# Designing a minibinder against an acylphosphatase

Let's begin with a phenylalanine. It sits on a target helix just past a glycine-rich loop, offering a broad aromatic face in a site dotted with arginines. Our target was acylphosphatase from Microbacterium hominis, and our binder was a 76-residue miniprotein.

Target sequence: MMRVHLVARGGVQGVGYRFTMEAVAARVGATGWVRNRPDGSVEAEVEGSDAAVADVVDWARRGPRGGWVDDVQVEQIAPEGSGVFEIRRDG

Starting binder: EELDSSSEFVTHLQEVAFGLDESKSPLARRVRRVVREQPQKAIAFLKDLIEKETDKDYRLAHEIALKRLEEYAARQ

Predicted complex (target, then binder):
């Protein structure tokens, strides 16, 4: 079980990034959350098996068709035992 | 008046479905109005997007939004 914190930068807001990340997380069995930040980036925490987390991070670096991803900063953090993947209000 | 299938329109619809839409833009207000006044039109639009989408993750994202919109419509 691992957990990461990530921040994606680029044309990542207004292009379905959060909602598609949730779909990817559901497919691979990852939990956590995702939100838009006021500076235009997307922030997330993703928890699951090493393979599930890697799959979500790989997707996060590609992003949705309607946007572009300049950079994704990833940091491993302590697991929290999240039960769902949620889209949070902007913050 | 055309329905705009741009990523911005779809994103506002997803936000409304998740209860997250606080934008004051004219497009966001239009999307909120369609959902409030014509929920079955918004539902039909999402169903059409799902039918045409070949990427499994985009399709699943639209299916999740559709389920939430159908739940919203049932409360009205």
């Amino acid at each position: 079980m691992m957990r990461v914190h990530l921040v994606a930068r680029g044309g990542v807001q207004g292009v379905g990034y959060r909602f598609t990340m949730e779909a990817v997380a559901a497919r691979v069995g990852a939990t956590g959350w995702v939100r838009n930040r006021p500076d235009g980036s997307v922030e997330a925490e993703v928890e699951g098996s090493d393979a599930a987390v890697a799959d979500v991070v790989d997707w996060a670096r590609r992003g949705p068709r309607g946007g572009w991803v300049d950079d994704v900063q990833v940091e491993q953090i302590a697991p929290e035992g999240s039960g769902v993947f949620e889209i949070r209000r902007d913050g | 008046e055309e329905l705009d299938s741009s990523s911005e329109f779809v994103t506002h619809l997803q936000e409304v479905a998740f209860g997250l839409d606080e934008s004051k833009s004219p497009l966001a207000r239009r999307v909120r109005r369609v959902v409030r006044e014509q929920p079955q039109k918004a539902i039909a639009f999402l169903k059409d997007l799902i039918e045409k989408e070949t990427d499994k993750d985009y399709r699943l994202a639209h299916e999740i939004a559709l389920k939430r919109l159908e739940e919203y419509a049932a409360r009205q």

That phenylalanine is the target's F19, and the binder's helix 1 lay against it. Helix 4 ran past the target's A23, V24 and R27, while binder loops reached its R65 and R89.

All the structures were modeled, and the effects on binding are estimates that no experiment has tested. Each design put a mutation into the best binder so far, which I'll call the template.

## 1. A61D

Applied to the template, A61D was predicted to disfavor binding strongly. The binder's A61, on helix 4, had just grazed the target's F19, T20 and A23. Aspartate gave no reliable pose, so we have no new contacts to read. A charge probably fit poorly in this snug, largely nonpolar spot. Alanine stayed.

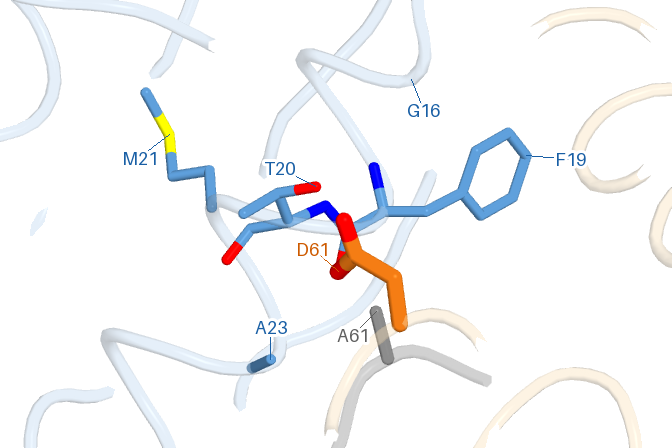
A61D laid onto the earlier pose near the target's F19, T20 and A23, with the old side chain gray, the new one orange and target residues blue. Here and below, any dashes link polar atoms that lie close in one sampled model; the text goes by what most predictions agree on, which may be fewer bonds.

## 2. E22Q

Benchmarked against the template, the E22Q variant ranked about equally for predicted binding. This binder loop residue traded a salt bridge with the target's R89 for a hydrogen bond to its D90 backbone. One polar contact may have stood in for the other. We kept glutamate.

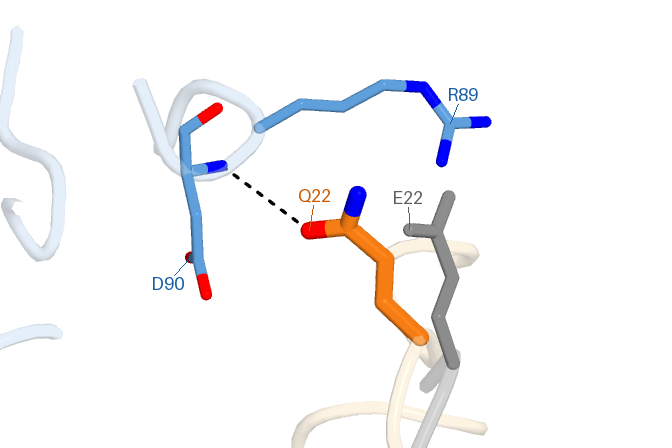
E22Q beside the target's R89 and D90.

## 3. D55Q

Modeled binding after D55Q was essentially unchanged. Both side chains, on the binder loop before helix 4, only brushed the target's R65, so the charge apparently contributed little. The template stood.

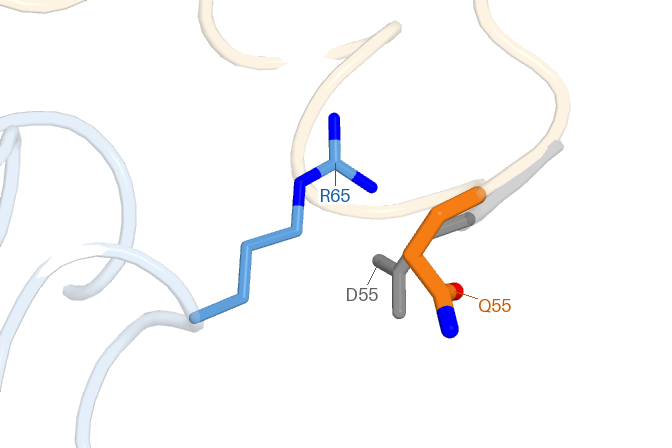
D55Q near the target's R65.

## 4. E53A

With E53A swapped in, the binder was expected to bind much like the template. This loop position lost its salt bridge with the target's R65, and the binder's Y58 lost contacts with the target's T20, P64 and R65. Those interactions seemed dispensable, but with nothing gained, glutamate remained.

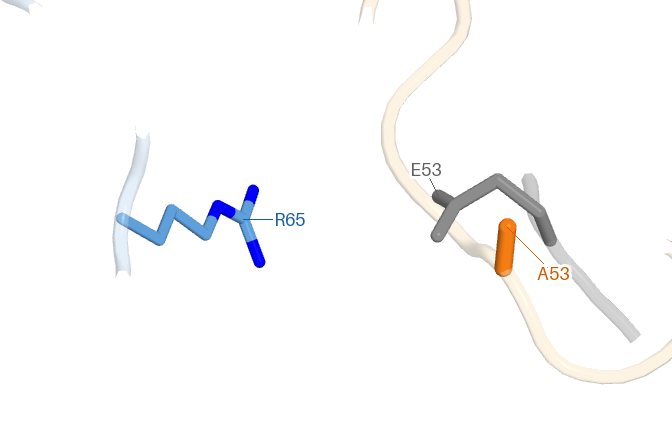
E53A and the target's R65.

## 5. E15G

For this target, E15G was computed to be unfavorable. On helix 1, the binder's E15 had paired with the target's R18 and rested against F19. Glycine gave up the salt bridge and nearly all that packing, and the binder's G19 lost its backbone hydrogen bond to the target's R89. Glycine's flexibility may also have loosened the helix. We dropped it.

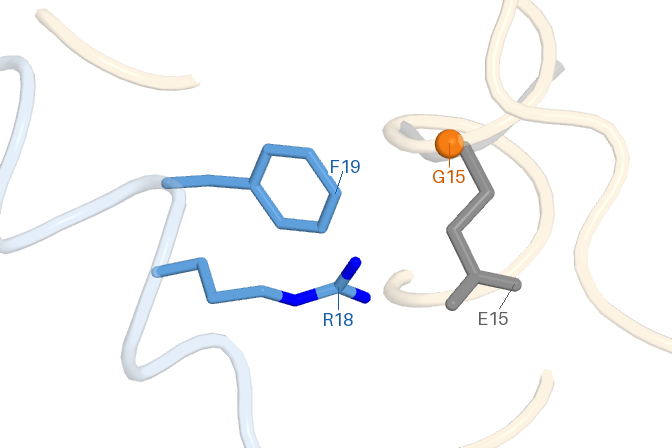
E15G beside the target's R18 and F19.

## 6. T11E

Applied to the template, T11E favored binding in the prediction. On helix 1, the binder's threonine had reached only the target's G14, through packing and a backbone hydrogen bond. Glutamate hydrogen-bonded to the backbone of G14, V15 and G16, lay against G14, G16 and F19, and formed a salt bridge with R18.

Think of a loop's backbone NH groups, with an arginine alongside, as a cradle for an anion. That probably explains the gain. This design became the template.

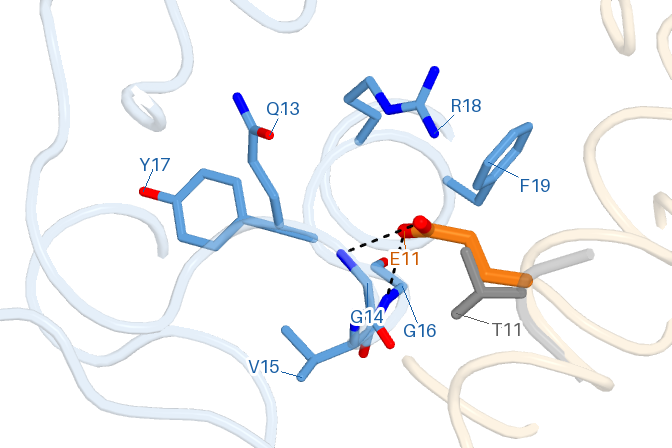
T11E at the target's loop and helix, from Q13 to F19.

## 7. L20E

Against the new template, the L20E variant ranked far lower for predicted binding. The binder's L20, in the loop after helix 1, had covered the target's F19 and I87. Glutamate left both and merely leaned on the target's R89. Uncovering that hydrophobic patch was the likely cost, and leucine stayed.

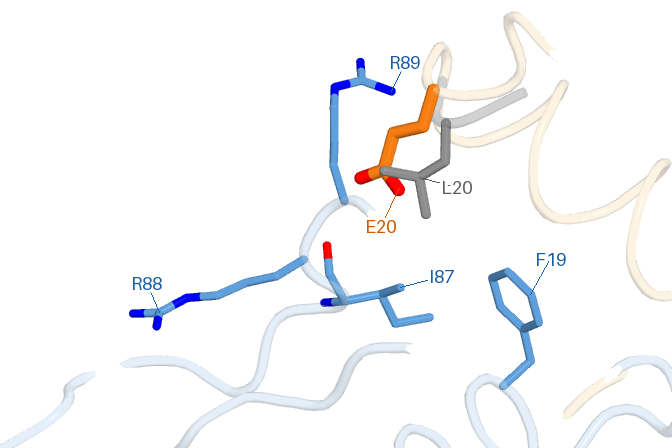
L20E among the target's F19, I87, R88 and R89.

## 8. K56D

Binding after K56D was, by the model's estimate, about the same. The binder's K56, on helix 4, sat near the target's similarly charged R27, so you might expect a charge reversal to help. But aspartate found no stable contact, and the repulsion was perhaps mild anyway. We retained lysine.

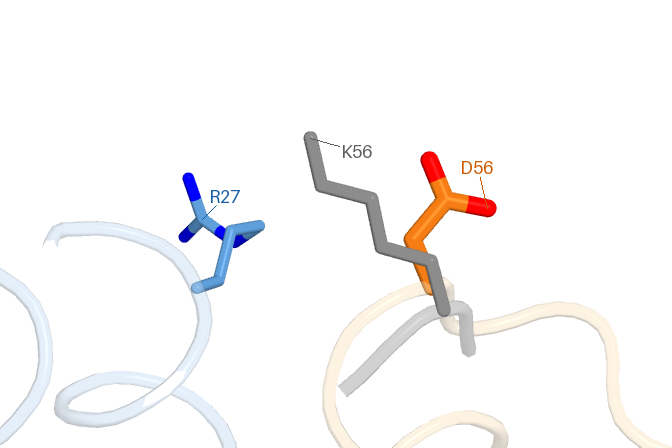
K56D near the target's R27.

## 9. E15A

Swapping in E15A left a binder expected to match the template. Alanine lost the salt bridge with the target's R18, and the binder's E11 lost its hydrogen bond to the target's V15. Unlike glycine, however, alanine still packed against F19, and it suits a helix. Either might explain the difference, as might E11 now also engaging R18. The template was unchanged.

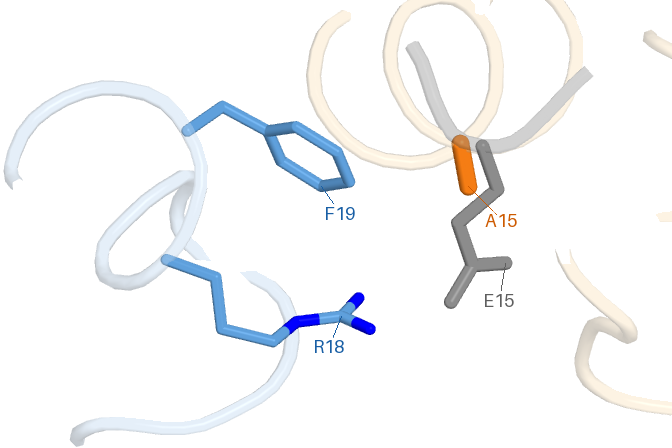
E15A beside the target's R18 and F19.

## 10. E11L

E11L came out as unfavorable for modeled binding. Leucine touched the target's G14 and V15, but it could neither accept the loop's hydrogen bonds nor pair with R18. Nonpolar contact seemed a poor substitute, so E11 stayed.

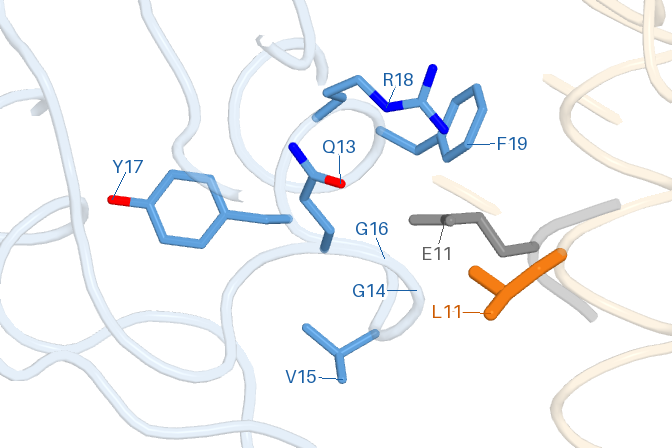
E11L against the target's Q13 to F19 segment.

## 11. F18Y

Applied to the template, F18Y was predicted to be binding-neutral. This helix 1 ring still lay against the target's F19 and I87, and tyrosine added packing and a hydrogen bond with the target's E22. Meanwhile the binder's L20 slipped off F19, perhaps canceling any benefit. We kept phenylalanine.

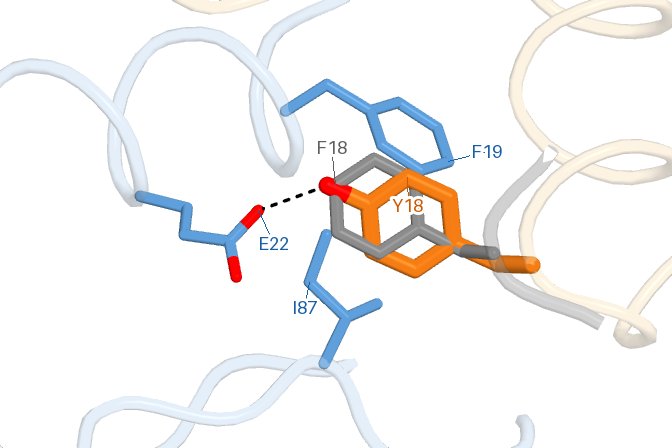
F18Y with the target's F19, E22 and I87.

## 12. S7L

Benchmarked against the template, the S7L variant ranked higher for computed binding. Early in helix 1, the binder's serine had only skimmed the target's G14 and V15. Leucine reached across to its G66, although the binder's Y58 lost contact with the target's T20. Glycine leaves backbone exposed, and covering it with a larger nonpolar group plausibly helped. The template now carried T11E+S7L.

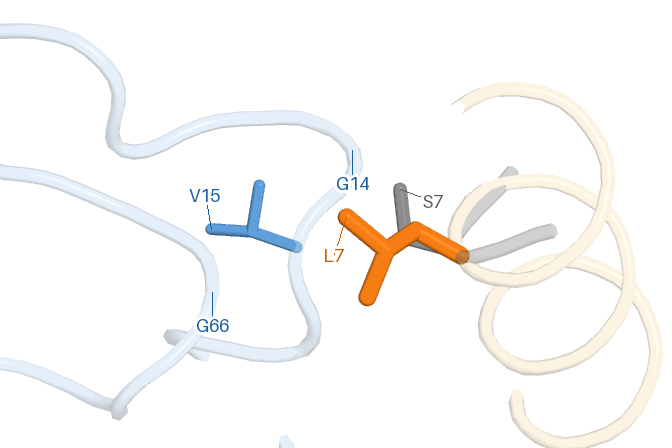
S7L near the target's G14, V15 and G66.

## 13. E11D

Predicted binding after E11D was roughly unchanged. The shorter acid kept the salt bridge with the target's R18 and the hydrogen bond to G16, but lost those to G14 and V15, along with some packing. Elsewhere, the binder's E8 made a backbone hydrogen bond with the target's G14, L7 met V15, and E15 leaned on R18. Keeping the charge, with these adjustments, apparently sufficed. Glutamate remained.

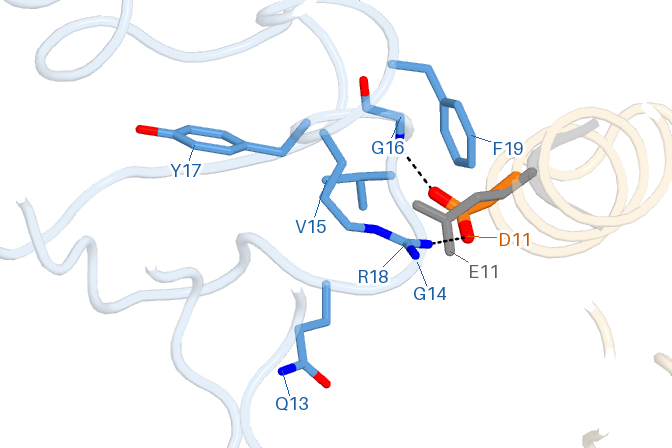
E11D at the target's loop and helix, from Q13 to F19.

## 14. E15Q

Swapping in E15Q gave a weaker predicted binder. Glutamine stayed against the target's F19 but lost the salt bridge with R18. Remember, though, that alanine lost it too, on an earlier template, without a penalty. The contacts don't explain that difference. We kept E15.

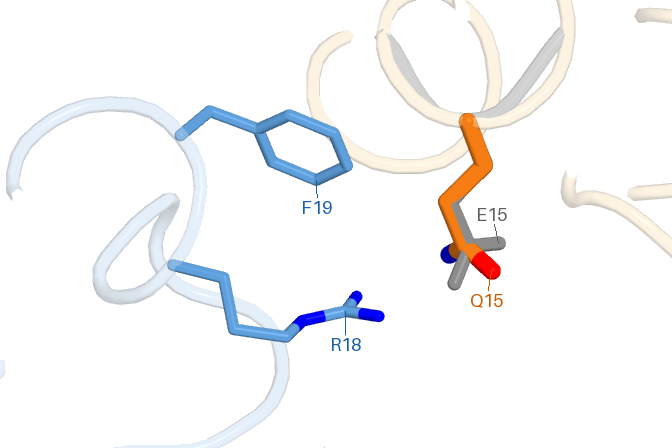
E15Q beside the target's R18 and F19.

## 15. D55W

For this target, D55W was modeled as unfavorable. Tryptophan, like aspartate and glutamine, scarcely reached the target's R65. The binder's E15, K56 and Y58 actually gained packing against the target's R18, R27 and T20, respectively, so contacts don't account for the decline. A bulky ring may simply have suited this loop poorly. Aspartate stayed.

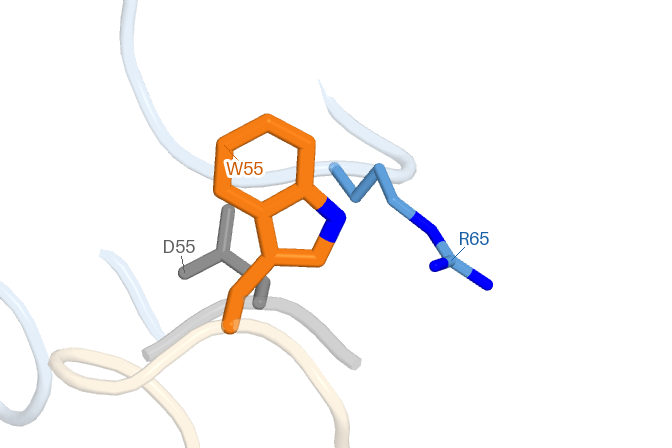
D55W near the target's R65.

## 16. E11Q

Applied to the template, E11Q strongly disfavored predicted binding. Glutamine is nearly the same shape as glutamate, yet it kept only packing against the target's G14. The backbone hydrogen bonds and the R18 salt bridge disappeared. Alongside the aspartate and leucine designs, this suggested that the pocket chiefly rewarded negative charge. We discarded the mutation.

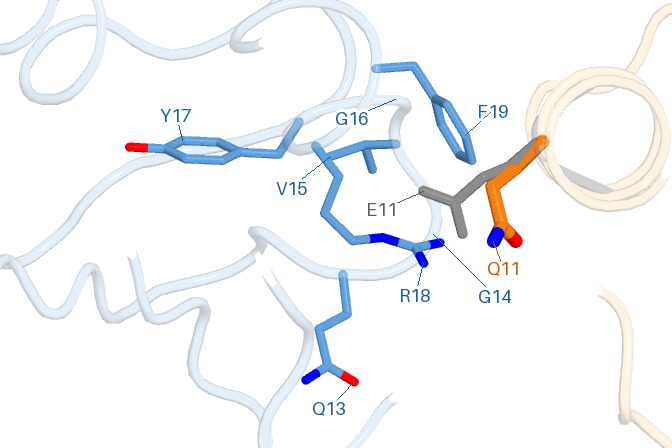
E11Q against the target's Q13 to F19 segment.

## 17. Q14I

Compared with the template, the Q14I variant ranked far lower for modeled binding. Both side chains packed on the target's F19 from helix 1. With isoleucine, however, the binder's E11 lost packing against the target's G16 and L20 came off F19, while Y58 and A61 gained contacts with the target's T20 and F19. The branched side chain may have disturbed how its neighbors sat. Glutamine stayed.

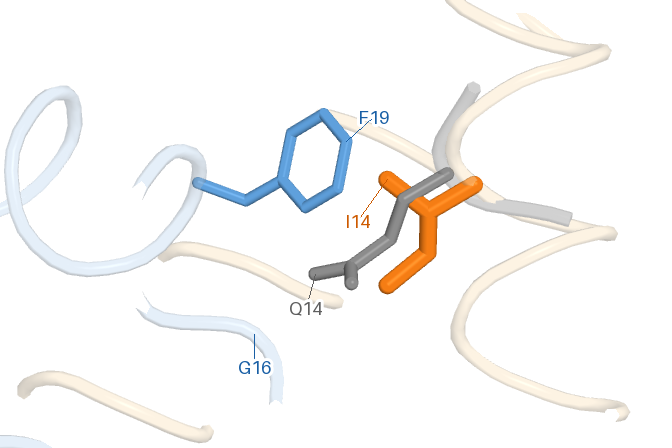
Q14I with the target's G16 and F19.

## 18. Y58E

Binding after Y58E was predicted to improve. In the template, this helix 4 tyrosine had rested on the target's P64 and hydrogen-bonded to its V15 backbone. Glutamate kept the P64 contact and bonded to the R65 backbone instead. An acid may suit this arginine-bearing loop, though no salt bridge appeared. This design became the template.

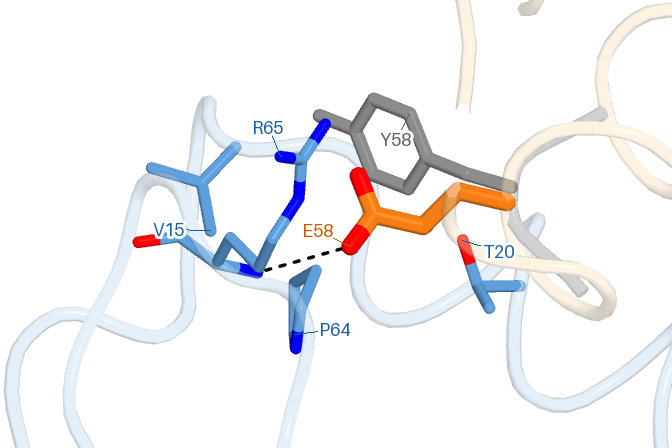
Y58E among the target's V15, T20, P64 and R65.

## 19. E22D

With E22D swapped in, the binder was expected to bind about as well as the template. The shorter acid preserved the salt bridge with the target's R89, suggesting some slack in this binder loop. We retained glutamate.

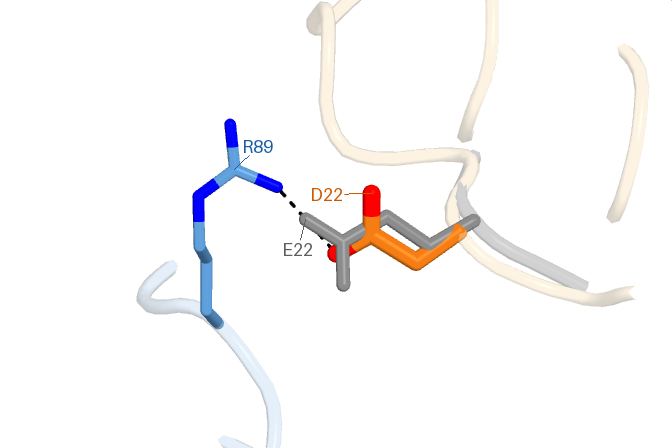
E22D and the target's R89.

## What this target wants

The best design carried S7L+T11E+Y58E, and its predicted binding was far better than the starting binder's, with a confidently modeled interface.

Final binder: EELDSSLEFVEHLQEVAFGLDESKSPLARRVRRVVREQPQKAIAFLKDLIEKETDKDERLAHEIALKRLEEYAARQ

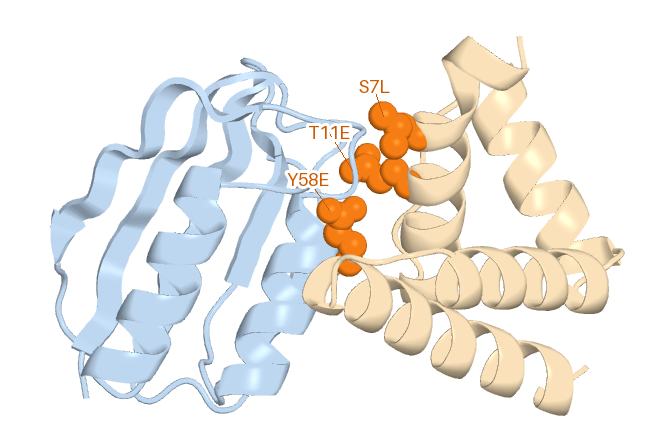
The final complex, with the target pale blue, the binder pale orange and the side chains that differ from the start as orange spheres.

So what did the predictions favor? First, an acid at binder position 11, facing the target's G14 to G16 backbone and R18. Glutamate and aspartate both served, whereas threonine, leucine and glutamine did less well.

Second, they favored keeping the target's F19 and I87 covered, with leucine at binder position 20, phenylalanine or tyrosine at 18, and glutamine at 14. Binder position 15 took glutamate or alanine. Along the target's P64 to G66 loop, they preferred leucine at binder position 7 and glutamate at 58. The binder's D57, L60 and I64 also contacted the target's helix but were never varied.

Changing the charge at binder positions 22, 53, 55 or 56 made little predicted difference by itself. The things to avoid, according to the models, were a neutral residue at 11, an acid at 20 or 61, isoleucine at 14, glycine or glutamine at 15, and tryptophan at 55.